Scientist: The target is a glutaredoxin-like protein from Streptomyces: MQGTLTMYSTTWCGYCRRLKSQLDREGISYVEINIEEDPQSAAFVEKANNGNQTVPTVLVVPPNGGENIVMTNPSLAQVKQALAI

The starting antibody Fv, numbered sequentially along each chain, is: VH: DVQLQESGPSLVKPSQTLSLTCSVTGDSITSVAWSWIRKFPGNRLEYMGYVDIDGSATYNPSLKSRISITRDTSKNQYYLDLNSVTTEDTATYYCANRNLEYWGQGTLVTVSA VL: DIVLTQSPATLSVTPGNSVSLSCRASQSVIHLLHWYQQKSHESPRLLIKYAKRRESGIPSRFRGRGRGTRFRLSINSVETEDFGMYFCQQILESPRTFGGGTKLEIK

Predicted starting complex, target first:
Amino acid sequence: MQGTLTMYSTTWCGYCRRLKSQLDREGISYVEINIEEDPQSAAFVEKANNGNQTVPTVLVVPPNGGENIVMTNPSLAQVKQALAI
Amino acid sequence: DVQLQESGPSLVKPSQTLSLTCSVTGDSITSVAWSWIRKFPGNRLEYMGYVDIDGSATYNPSLKSRISITRDTSKNQYYLDLNSVTTEDTATYYCANRNLEYWGQGTLVTVSA
Amino acid sequence: DIVLTQSPATLSVTPGNSVSLSCRASQSVIHLLHWYQQKSHESPRLLIKYAKRRESGIPSRFRGRGRGTRFRLSINSVETEDFGMYFCQQILESPRTFGGGTKLEIK
């Protein structure tokens, strides 16, 4: 089973744009959530980042059924490891 | 192909411990996480918990004080222990991988005096 | 815990007609919602992953849609083999809770 990748972002986020570009180049699919337009997703990001709305924050559902993985400003390599690719 | 088979008693008395075994064939139980799910009379499903790849377990908070999920990698089996059962624990119990792609056939456990 | 509310509880349909089953989450689960079918005397079967992605071998008459808090499972031209229970499940957080189910039965 393939895992899934969600990226929490904003339109002005440079690190988000860089990570998206890297993911696109590798053909890695993801769902993007703009936290400025989604208060519940903004709250999720705050909880994951000690009260800060730090982006990019990614959520991975691993293909092996392990715990969901939340990473703040991860590298492409870290994302690929969490997806087991 | 991965196959799962539940085994254990079909009748347990109140206040006792319900103990079930899931035997897994076709893959190693260390390759993915494995879960227990139960279905009550009236068709309500409950995700009880799972054992992760590293052997650690995570439980539904509603069961946390009564539930234990463990595994034996040498037998390729994992286990459910549910303590202090009542008639409200009567259900069909399923083992499955955590992503619920593979399910055992289920075993009905009745809790009755 | 995230509560999933499925409606209706029972849905009666004549084979050949189409239906839509509802699942509503108490908070956003984004797209992290699965659908399962359970026929009489069988184990549950995964139908739809991540709101919209059909599992391998699932007929195209099953289609999932939705995001956030509101989700639907559509079955176009219901066949006699489709009768049974349908459950949604959220996978955003532990415990990965299920909805109460919808029974699809012959009218």
């Amino acid at each position: 089973m393939q895992g899934t990748l969600t990226m929490y972002s904003t339109t002005w986020c440079g690190y988000c744009r860089r990570l998206k570009s890297q993911l696109d180049r590798e053909g890695i699919s993801y769902v993007e959530i703009n936290i400025e337009e989604d208060p519940q997703s903004a709250a999720f990001v705050e909880k994951a980042n000690n009260g800060n709305q730090t982006v990019p924050t990614v959520l991975v559902v691993p293909p092996n059924g392990g715990e969901n993985i939340v990473m703040t400003n991860p590298s492409l390599a870290q994302v690929k490891q969490a997806l087991a690719i | 192909d991965v196959q799962l088979q539940e085994s254990g008693p079909s009748l347990v008395k109140p206040s006792q411990t319900l103990s079930l075994t899931c035997s897994v064939t076709g893959d190693s139980i260390t390759s993915v996480a494995w879960s227990w799910i139960r279905k009550f009379p009236g068709n309500r499903l409950e995700y009880m918990g799972y054992v992760d790849i590293d052997g650690s377990a995570t439980y539904n908070p509603s069961l946390k004080s009564r539930i234990s999920i463990t595994r034996d990698t040498s037998k390729n089996q994992y286990y459910l222990d549910l303590n202090s059962v009542t008639t409200e624990d009567t259900a069909t119990y399923y083992c499955a991988n955590r992503n619920l792609e593979y399910w055992g056939q289920g075993t009905l456990v009745t809790v009755s005096a | 815990d995230i509560v999933l509310t499925q409606s209706p509880a029972t849905l009666s349909v004549t084979p050949g007609n189409s239906v839509s089953l509802s699942c509503r989450a108490s908070q956003s689960v984004i797209h992290l919602l699965h659908w399962y079918q359970q026929k009489s005397h069988e184990s549950p079967r995964l139908l739809i992953k991540y709101a919209k992605r059909r599992e391998s071998g699932i007929p195209s008459r099953f289609r999932g849609r939705g995001r956030g808090t509101r989700f639907r499972l559509s079955i176009n031209s219901v066949e006699t083999e489709d009768f049974g229970m349908y459950f949604c499940q959220q996978i955003l957080e532990s415990p990965r809770t299920f909805g109460g189910g919808t029974k699809l039965e012959i009218k």

Colleague: Every structure and every effect on binding here is a computed prediction, not a measurement.

Scientist: The first step puts tyrosine in place of VH Thr58 and arginine in place of VL Gln27. What happens?

Colleague: Predicted affinity is essentially unchanged, so we keep the starting design. In CDR-H2, Thr58 hydrogen-bonds to the target's Glu67, whereas tyrosine rests against it, perhaps an even trade. VL position 27 only grazes the target's Gln40 with either side chain.

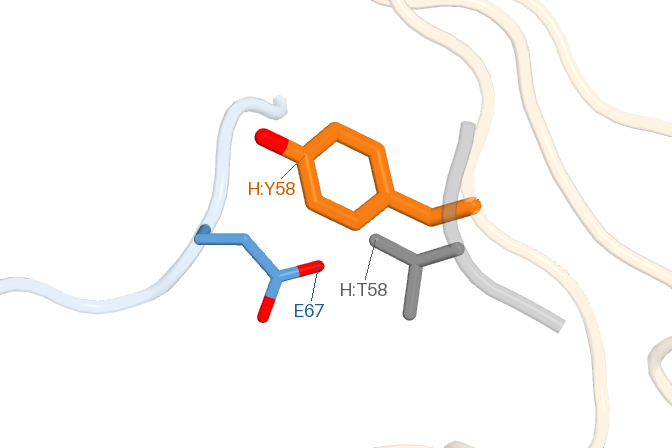
Tyrosine in place of VH Thr58 near the target's Glu67, with the old side chain gray, the new one orange and the target blue. In every panel, a dashed line is a polar contact in that particular model; the text goes by what most predictions agree on, which may be fewer bonds.

Scientist: What about tyrosine in place of VH Asp52?

Colleague: It scores level with the starting design and is not kept. Aspartate hardly reaches the target's Gly66 and Glu67. Tyrosine hydrogen-bonds to the target's Asn64 and lies against Asn64 and Gly66, but neighboring VH Ile53 loses its own contact with Asn64, which may cancel the gain.

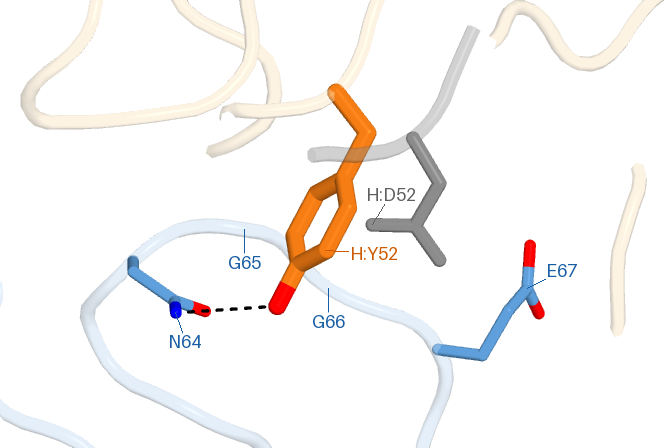
Tyrosine in place of VH Asp52, with target residues Asn64 through Glu67.

Scientist: And glutamate in place of VH Asp52, with phenylalanine in place of VH Ile53?

Colleague: That pair scores far below the starting design. No reliable binding arrangement emerges, so there are no new contacts to inspect. A longer acid might be repelled by the target's Glu67, or the ring might not fit where isoleucine meets the target's Asn64.

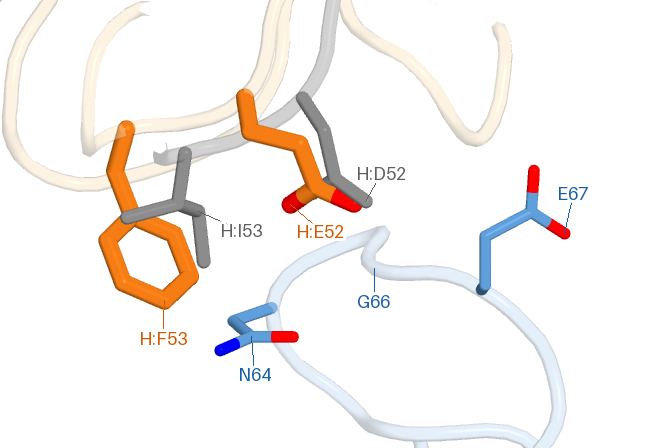
Glutamate and phenylalanine in place of VH Asp52 and Ile53, with the target's Asn64, Gly66 and Glu67.

Scientist: Suppose we have arginine in place of VH Asp52 and histidine in place of VL Leu92?

Colleague: Together they are expected to reduce affinity. Arginine forms a salt bridge with the target's Glu67, but VH Tyr50 stops packing against that residue. In CDR-L3, histidine keeps leucine's backbone hydrogen bond to the target's Asn68 and adds contact with its Phe44. These contacts don't readily explain the decline.

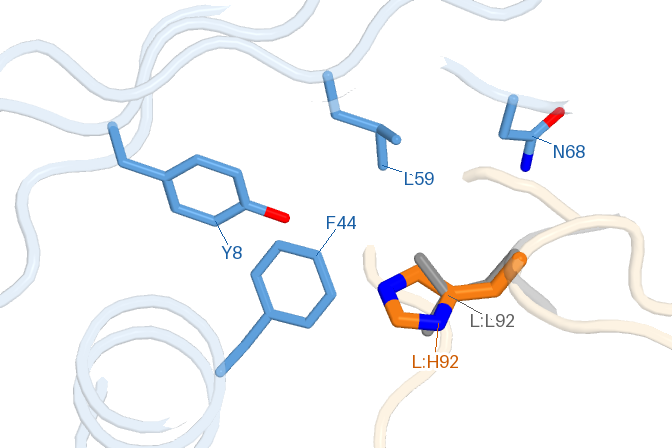
Histidine in place of VL Leu92, with the target's Tyr8, Phe44, Leu59 and Asn68.

Scientist: How about asparagine in place of VH Ser31 and valine in place of VL Ile91?

Colleague: The predicted effect is strongly negative, and the complex can no longer be modelled with confidence. Ser31 only brushes the target's Asn64, while Ile91 sits against the target's Val61 and bonds to Asn68 through its backbone. Shortening that hydrophobic side chain may matter, but either substitution could be responsible.

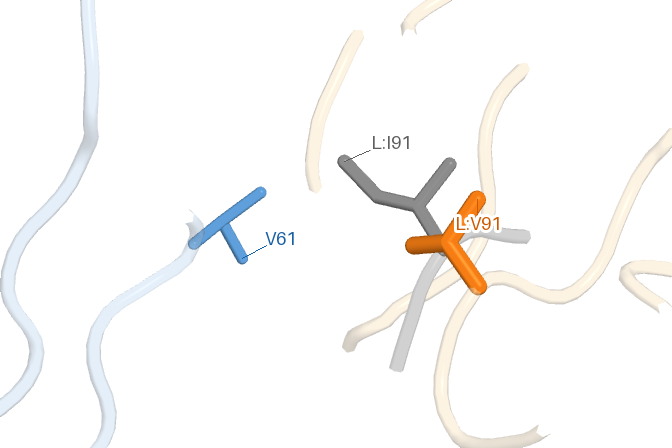
Valine in place of VL Ile91, with the target's Val61.

Scientist: What does arginine in place of VL Gln27 do alone?

Colleague: The predicted effect is neutral, and the starting design stays. Both side chains only skim the target's Gln40, so this edge of CDR-L1 seems to offer the added charge no partner.

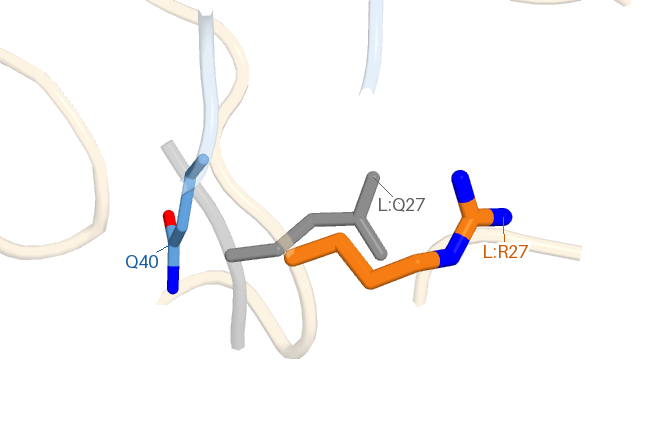
Arginine in place of VL Gln27, with the target's Gln40.

Scientist: And phenylalanine in place of VL His31?

Colleague: It is predicted to destabilize the complex. Histidine lies on the target's strand residues Thr6 and Val31, whereas phenylalanine lies on Thr4 and Val31. VH Ala33 also loses contact with the target's Gly65, and VL Ile91 with its Val61. A ring with no polar group may be a poor partner for the threonine hydroxyls.

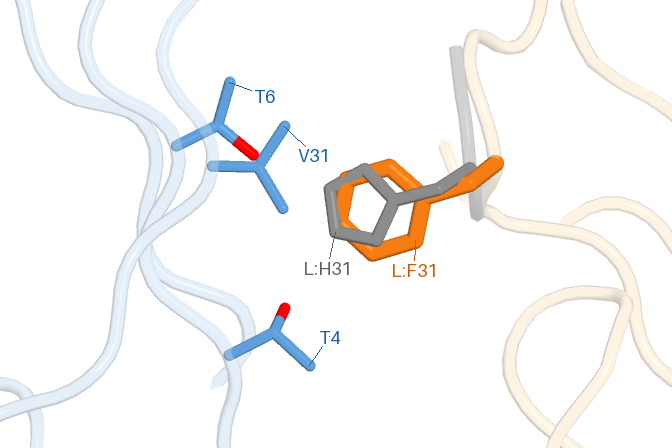
Phenylalanine in place of VL His31, with the target's Thr4, Thr6 and Val31.

Scientist: What follows from tryptophan in place of VH Asn99 and glycine in place of VL Tyr50?

Colleague: They are expected to reduce affinity sharply, and no dependable placement is found. In CDR-H3, Asn99 touches the target's Met1 and hydrogen-bonds to its Pro63 backbone. In CDR-L2, Tyr50 covers the target's Met1 and Thr4. Added bulk at one site or the missing ring at the other could spoil the fit.

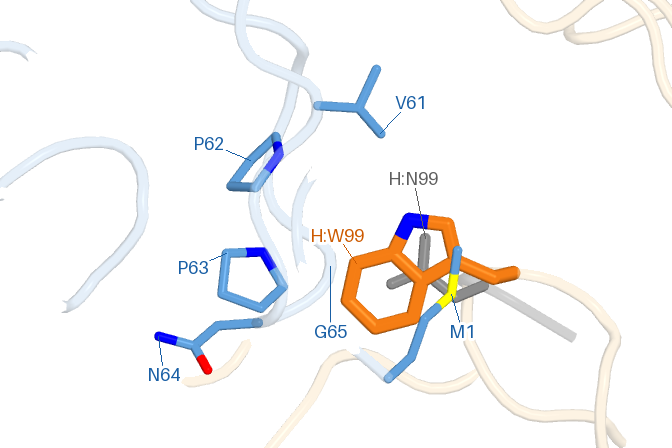
Tryptophan in place of VH Asn99, with the target's Met1 and Val61 through Gly65.

Scientist: Next, isoleucine in place of VH Val32 and leucine in place of VH Asp52?

Colleague: This scores above the starting design and becomes the best design so far. Isoleucine, in CDR-H1, keeps valine's contact with the target's Asn64. Leucine rests against the target's Glu67, which aspartate scarcely reached, and removing an acid beside an acid may help. Hydrogen bonds also appear from VH Asn99 to the target's Pro62 backbone, VL Ser28 to its Gln40, and VL His31 to its Thr6. Neither substitution can be credited separately.

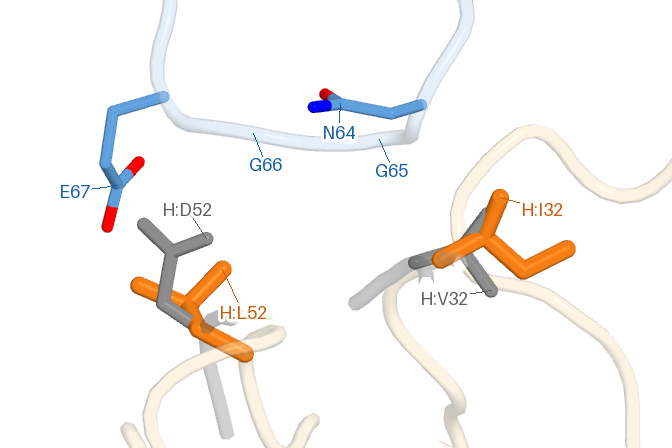
Leucine and isoleucine in place of VH Asp52 and Val32, with target residues Asn64 through Glu67.

Scientist: Building on that, what about proline in place of VL Leu32?

Colleague: It scores far below the best design so far, with no trustworthy model of the complex. Leucine fits against the target's hydrophobic strand residues Leu59 and Val61. Proline has less reach and constrains the backbone, so it probably gives up that packing and may distort CDR-L1.

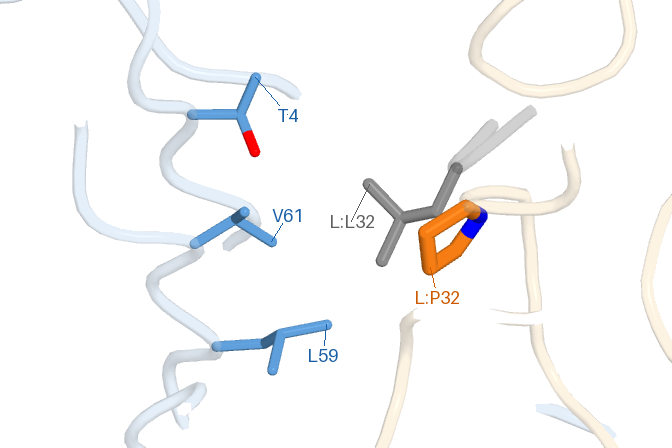
Proline in place of VL Leu32, with the target's Thr4, Leu59 and Val61.

Scientist: And leucine in place of VH Asn99?

Colleague: That is predicted to destabilize the complex greatly. Asparagine touches the target's Met1 and hydrogen-bonds to the backbone of its Pro62 and Pro63. Leucine merely leans on Pro63 and Gly65, and VL Leu32 loses the target's Leu59. The two side chains are similar in size, so the amide's hydrogen bonding is probably what counts.

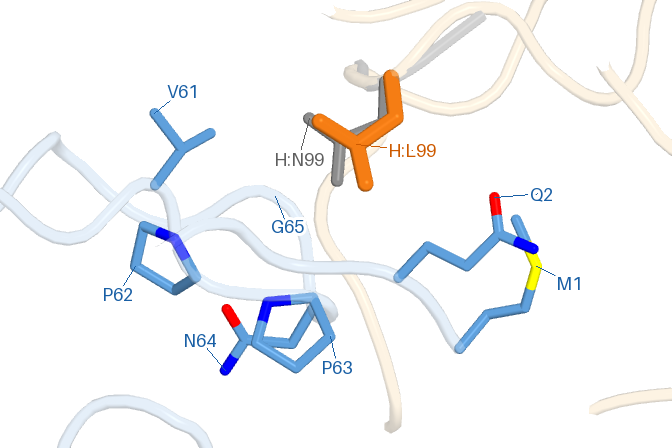
Leucine in place of VH Asn99, with the target's Met1, Gln2 and Val61 through Gly65.

Scientist: How does tyrosine in place of VL His31 fare?

Colleague: It is expected to enhance affinity and is carried forward. Tyrosine keeps histidine's hydrogen bond to the target's Thr6 and its packing on Thr6 and Val31, then adds both kinds of contact with Thr4. This apparently outweighs losing the recently gained bonds to the target's Pro62 and Gln40, and the Leu59 contact. Since phenylalanine scored below histidine, albeit in an earlier design, the hydroxyl seems important.

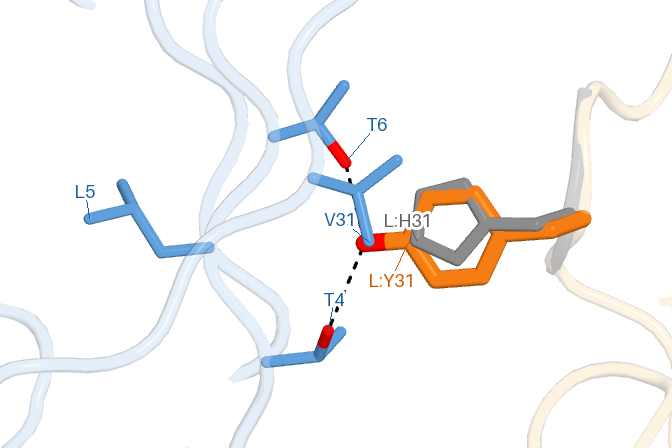
Tyrosine in place of VL His31, with the target's Thr4, Leu5, Thr6 and Val31.

Scientist: Now asparagine in place of VH Leu52 and tyrosine in place of VH Arg98?

Colleague: The predicted effect is positive, making this the best design so far. Asparagine exchanges leucine's packing on the target's Gly66 and Glu67 for a hydrogen bond to the Gly66 backbone. Tyrosine gives up arginine's salt bridge to Glu67 and bond to Gly65, but keeps the bond to Gly66 and lies along the target's loop from Pro63 to Gly66. Glycines leave the backbone exposed, which may suit a flat ring. VH Tyr50 and VL Ser94 also gain hydrogen bonds to Glu67. The gain belongs to the pair.

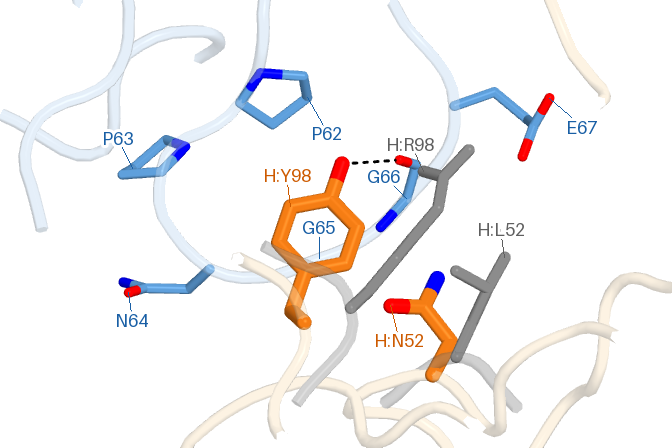
Tyrosine and asparagine in place of VH Arg98 and Leu52, with target residues Pro62 through Glu67.

Scientist: What about histidine in place of VL Tyr31, with glutamate in place of VL Leu32?

Colleague: Expected affinity falls steeply. Histidine retains the contact with the target's Val31 but loses Thr6. Glutamate hydrogen-bonds to the target's Thr4, yet puts a charge against its hydrophobic Val61, which is probably costly. VL Arg67 loses a salt bridge to the target's Asp38, and packing on its Gln40 and Glu67 is lost too.

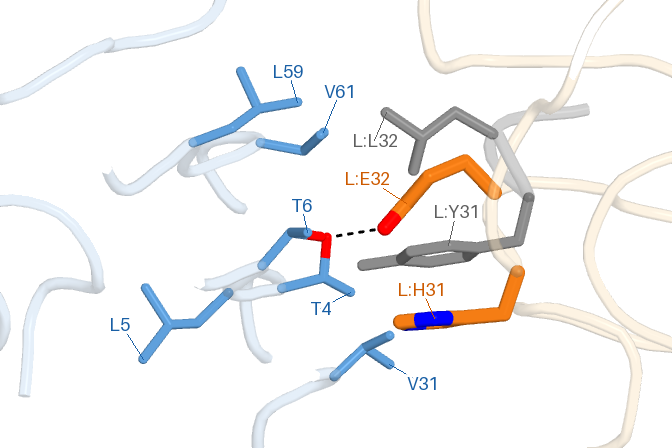
Histidine and glutamate in place of VL Tyr31 and Leu32, with the target's Thr4 through Thr6, Val31, Leu59 and Val61.

Scientist: And serine in place of VH Asn52?

Colleague: It scores below the best design so far. Serine seems too short to keep the hydrogen bond to the target's Gly66, and makes no stable contact. Despite some packing gained elsewhere, VH Ile53 slips off the target's Asn64, and VH Tyr98 off its Pro63 and Asn64, suggesting that asparagine helps seat its neighbors.

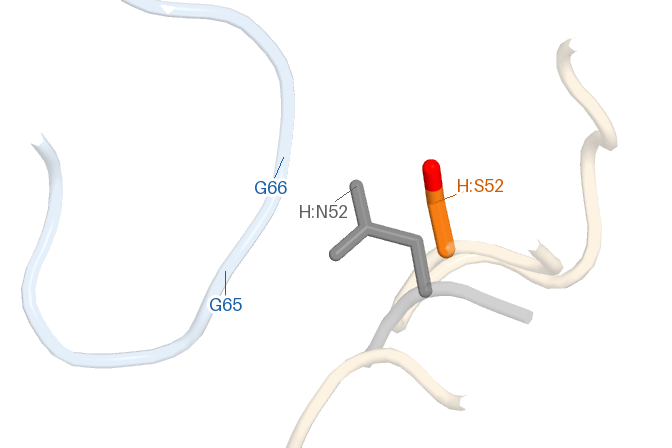
Serine in place of VH Asn52, with the target's Gly65 and Gly66.

Scientist: What about proline in place of VH Asn99 and glycine in place of VL Ile91?

Colleague: The predicted effect is heavily negative. Proline still touches the target's Met1 but cannot donate a hydrogen bond to its Pro63, while glycine preserves the backbone bond to its Asn68. VH Asn52 and Tyr98 also lose contacts with the target's loop. This fits a need for the Asn99 amide, though glycine may contribute.

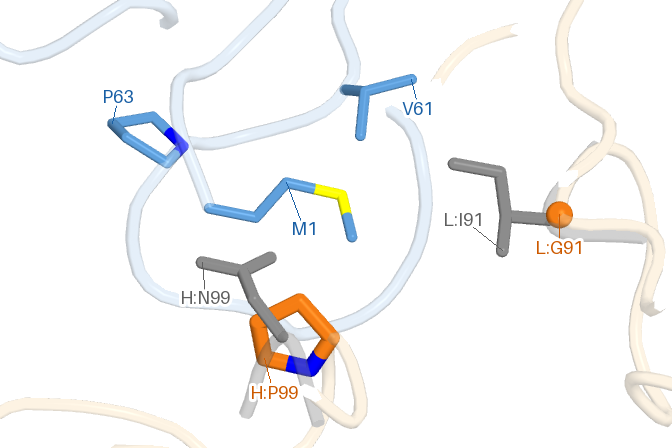
Proline and glycine in place of VH Asn99 and VL Ile91, with the target's Met1, Val61 and Pro63.

Scientist: Which design comes out best overall?

Colleague: The one carrying VH Ile32, Asn52 and Tyr98 with VL Tyr31. It scores far above the starting design, and its interface is confidently predicted: VH: DVQLQESGPSLVKPSQTLSLTCSVTGDSITSIAWSWIRKFPGNRLEYMGYVNIDGSATYNPSLKSRISITRDTSKNQYYLDLNSVTTEDTATYYCANYNLEYWGQGTLVTVSA VL: DIVLTQSPATLSVTPGNSVSLSCRASQSVIYLLHWYQQKSHESPRLLIKYAKRRESGIPSRFRGRGRGTRFRLSINSVETEDFGMYFCQQILESPRTFGGGTKLEIK

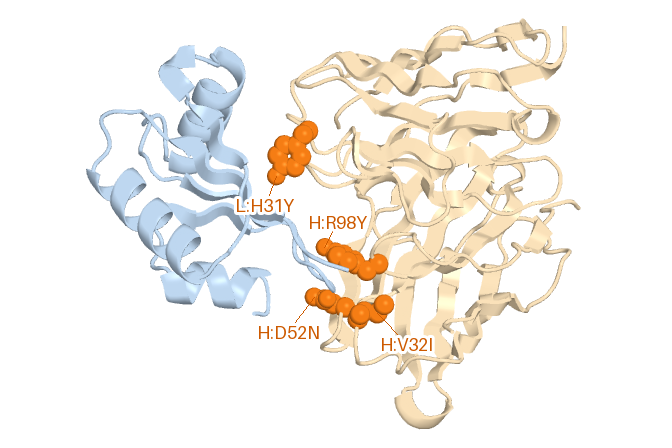
The whole final complex, with the target pale blue, the binder pale orange and side chains that differ from the start as orange spheres.

Scientist: So what does this target want from a binder?

Colleague: The predictions favor close packing and hydrogen bonding along its loop from Pro63 to Asn68. In VH, that means amides at positions 52 and 99 for the exposed backbone, tyrosines at 50 and 98 along the loop, and isoleucines at 32 and 53 against the target's Asn64. In VL, Ser94 bonds to the target's Glu67, while Arg96 and the backbone at 91 and 92 hold its Asn68. The target's strands favor a ring with a hydroxyl at VL 31, over Thr6 and Val31, and hydrophobic leucine at VL 32, against Val61.

The predictions disfavor removing the amide at VH 99, serine at VH 52, phenylalanine at VL 31 and proline at VL 32. Judging only from paired substitutions, a charge at VL 32 or a smaller residue at VL 91 also looks risky, and a salt bridge to the target's Glu67 does not by itself promise higher predicted affinity.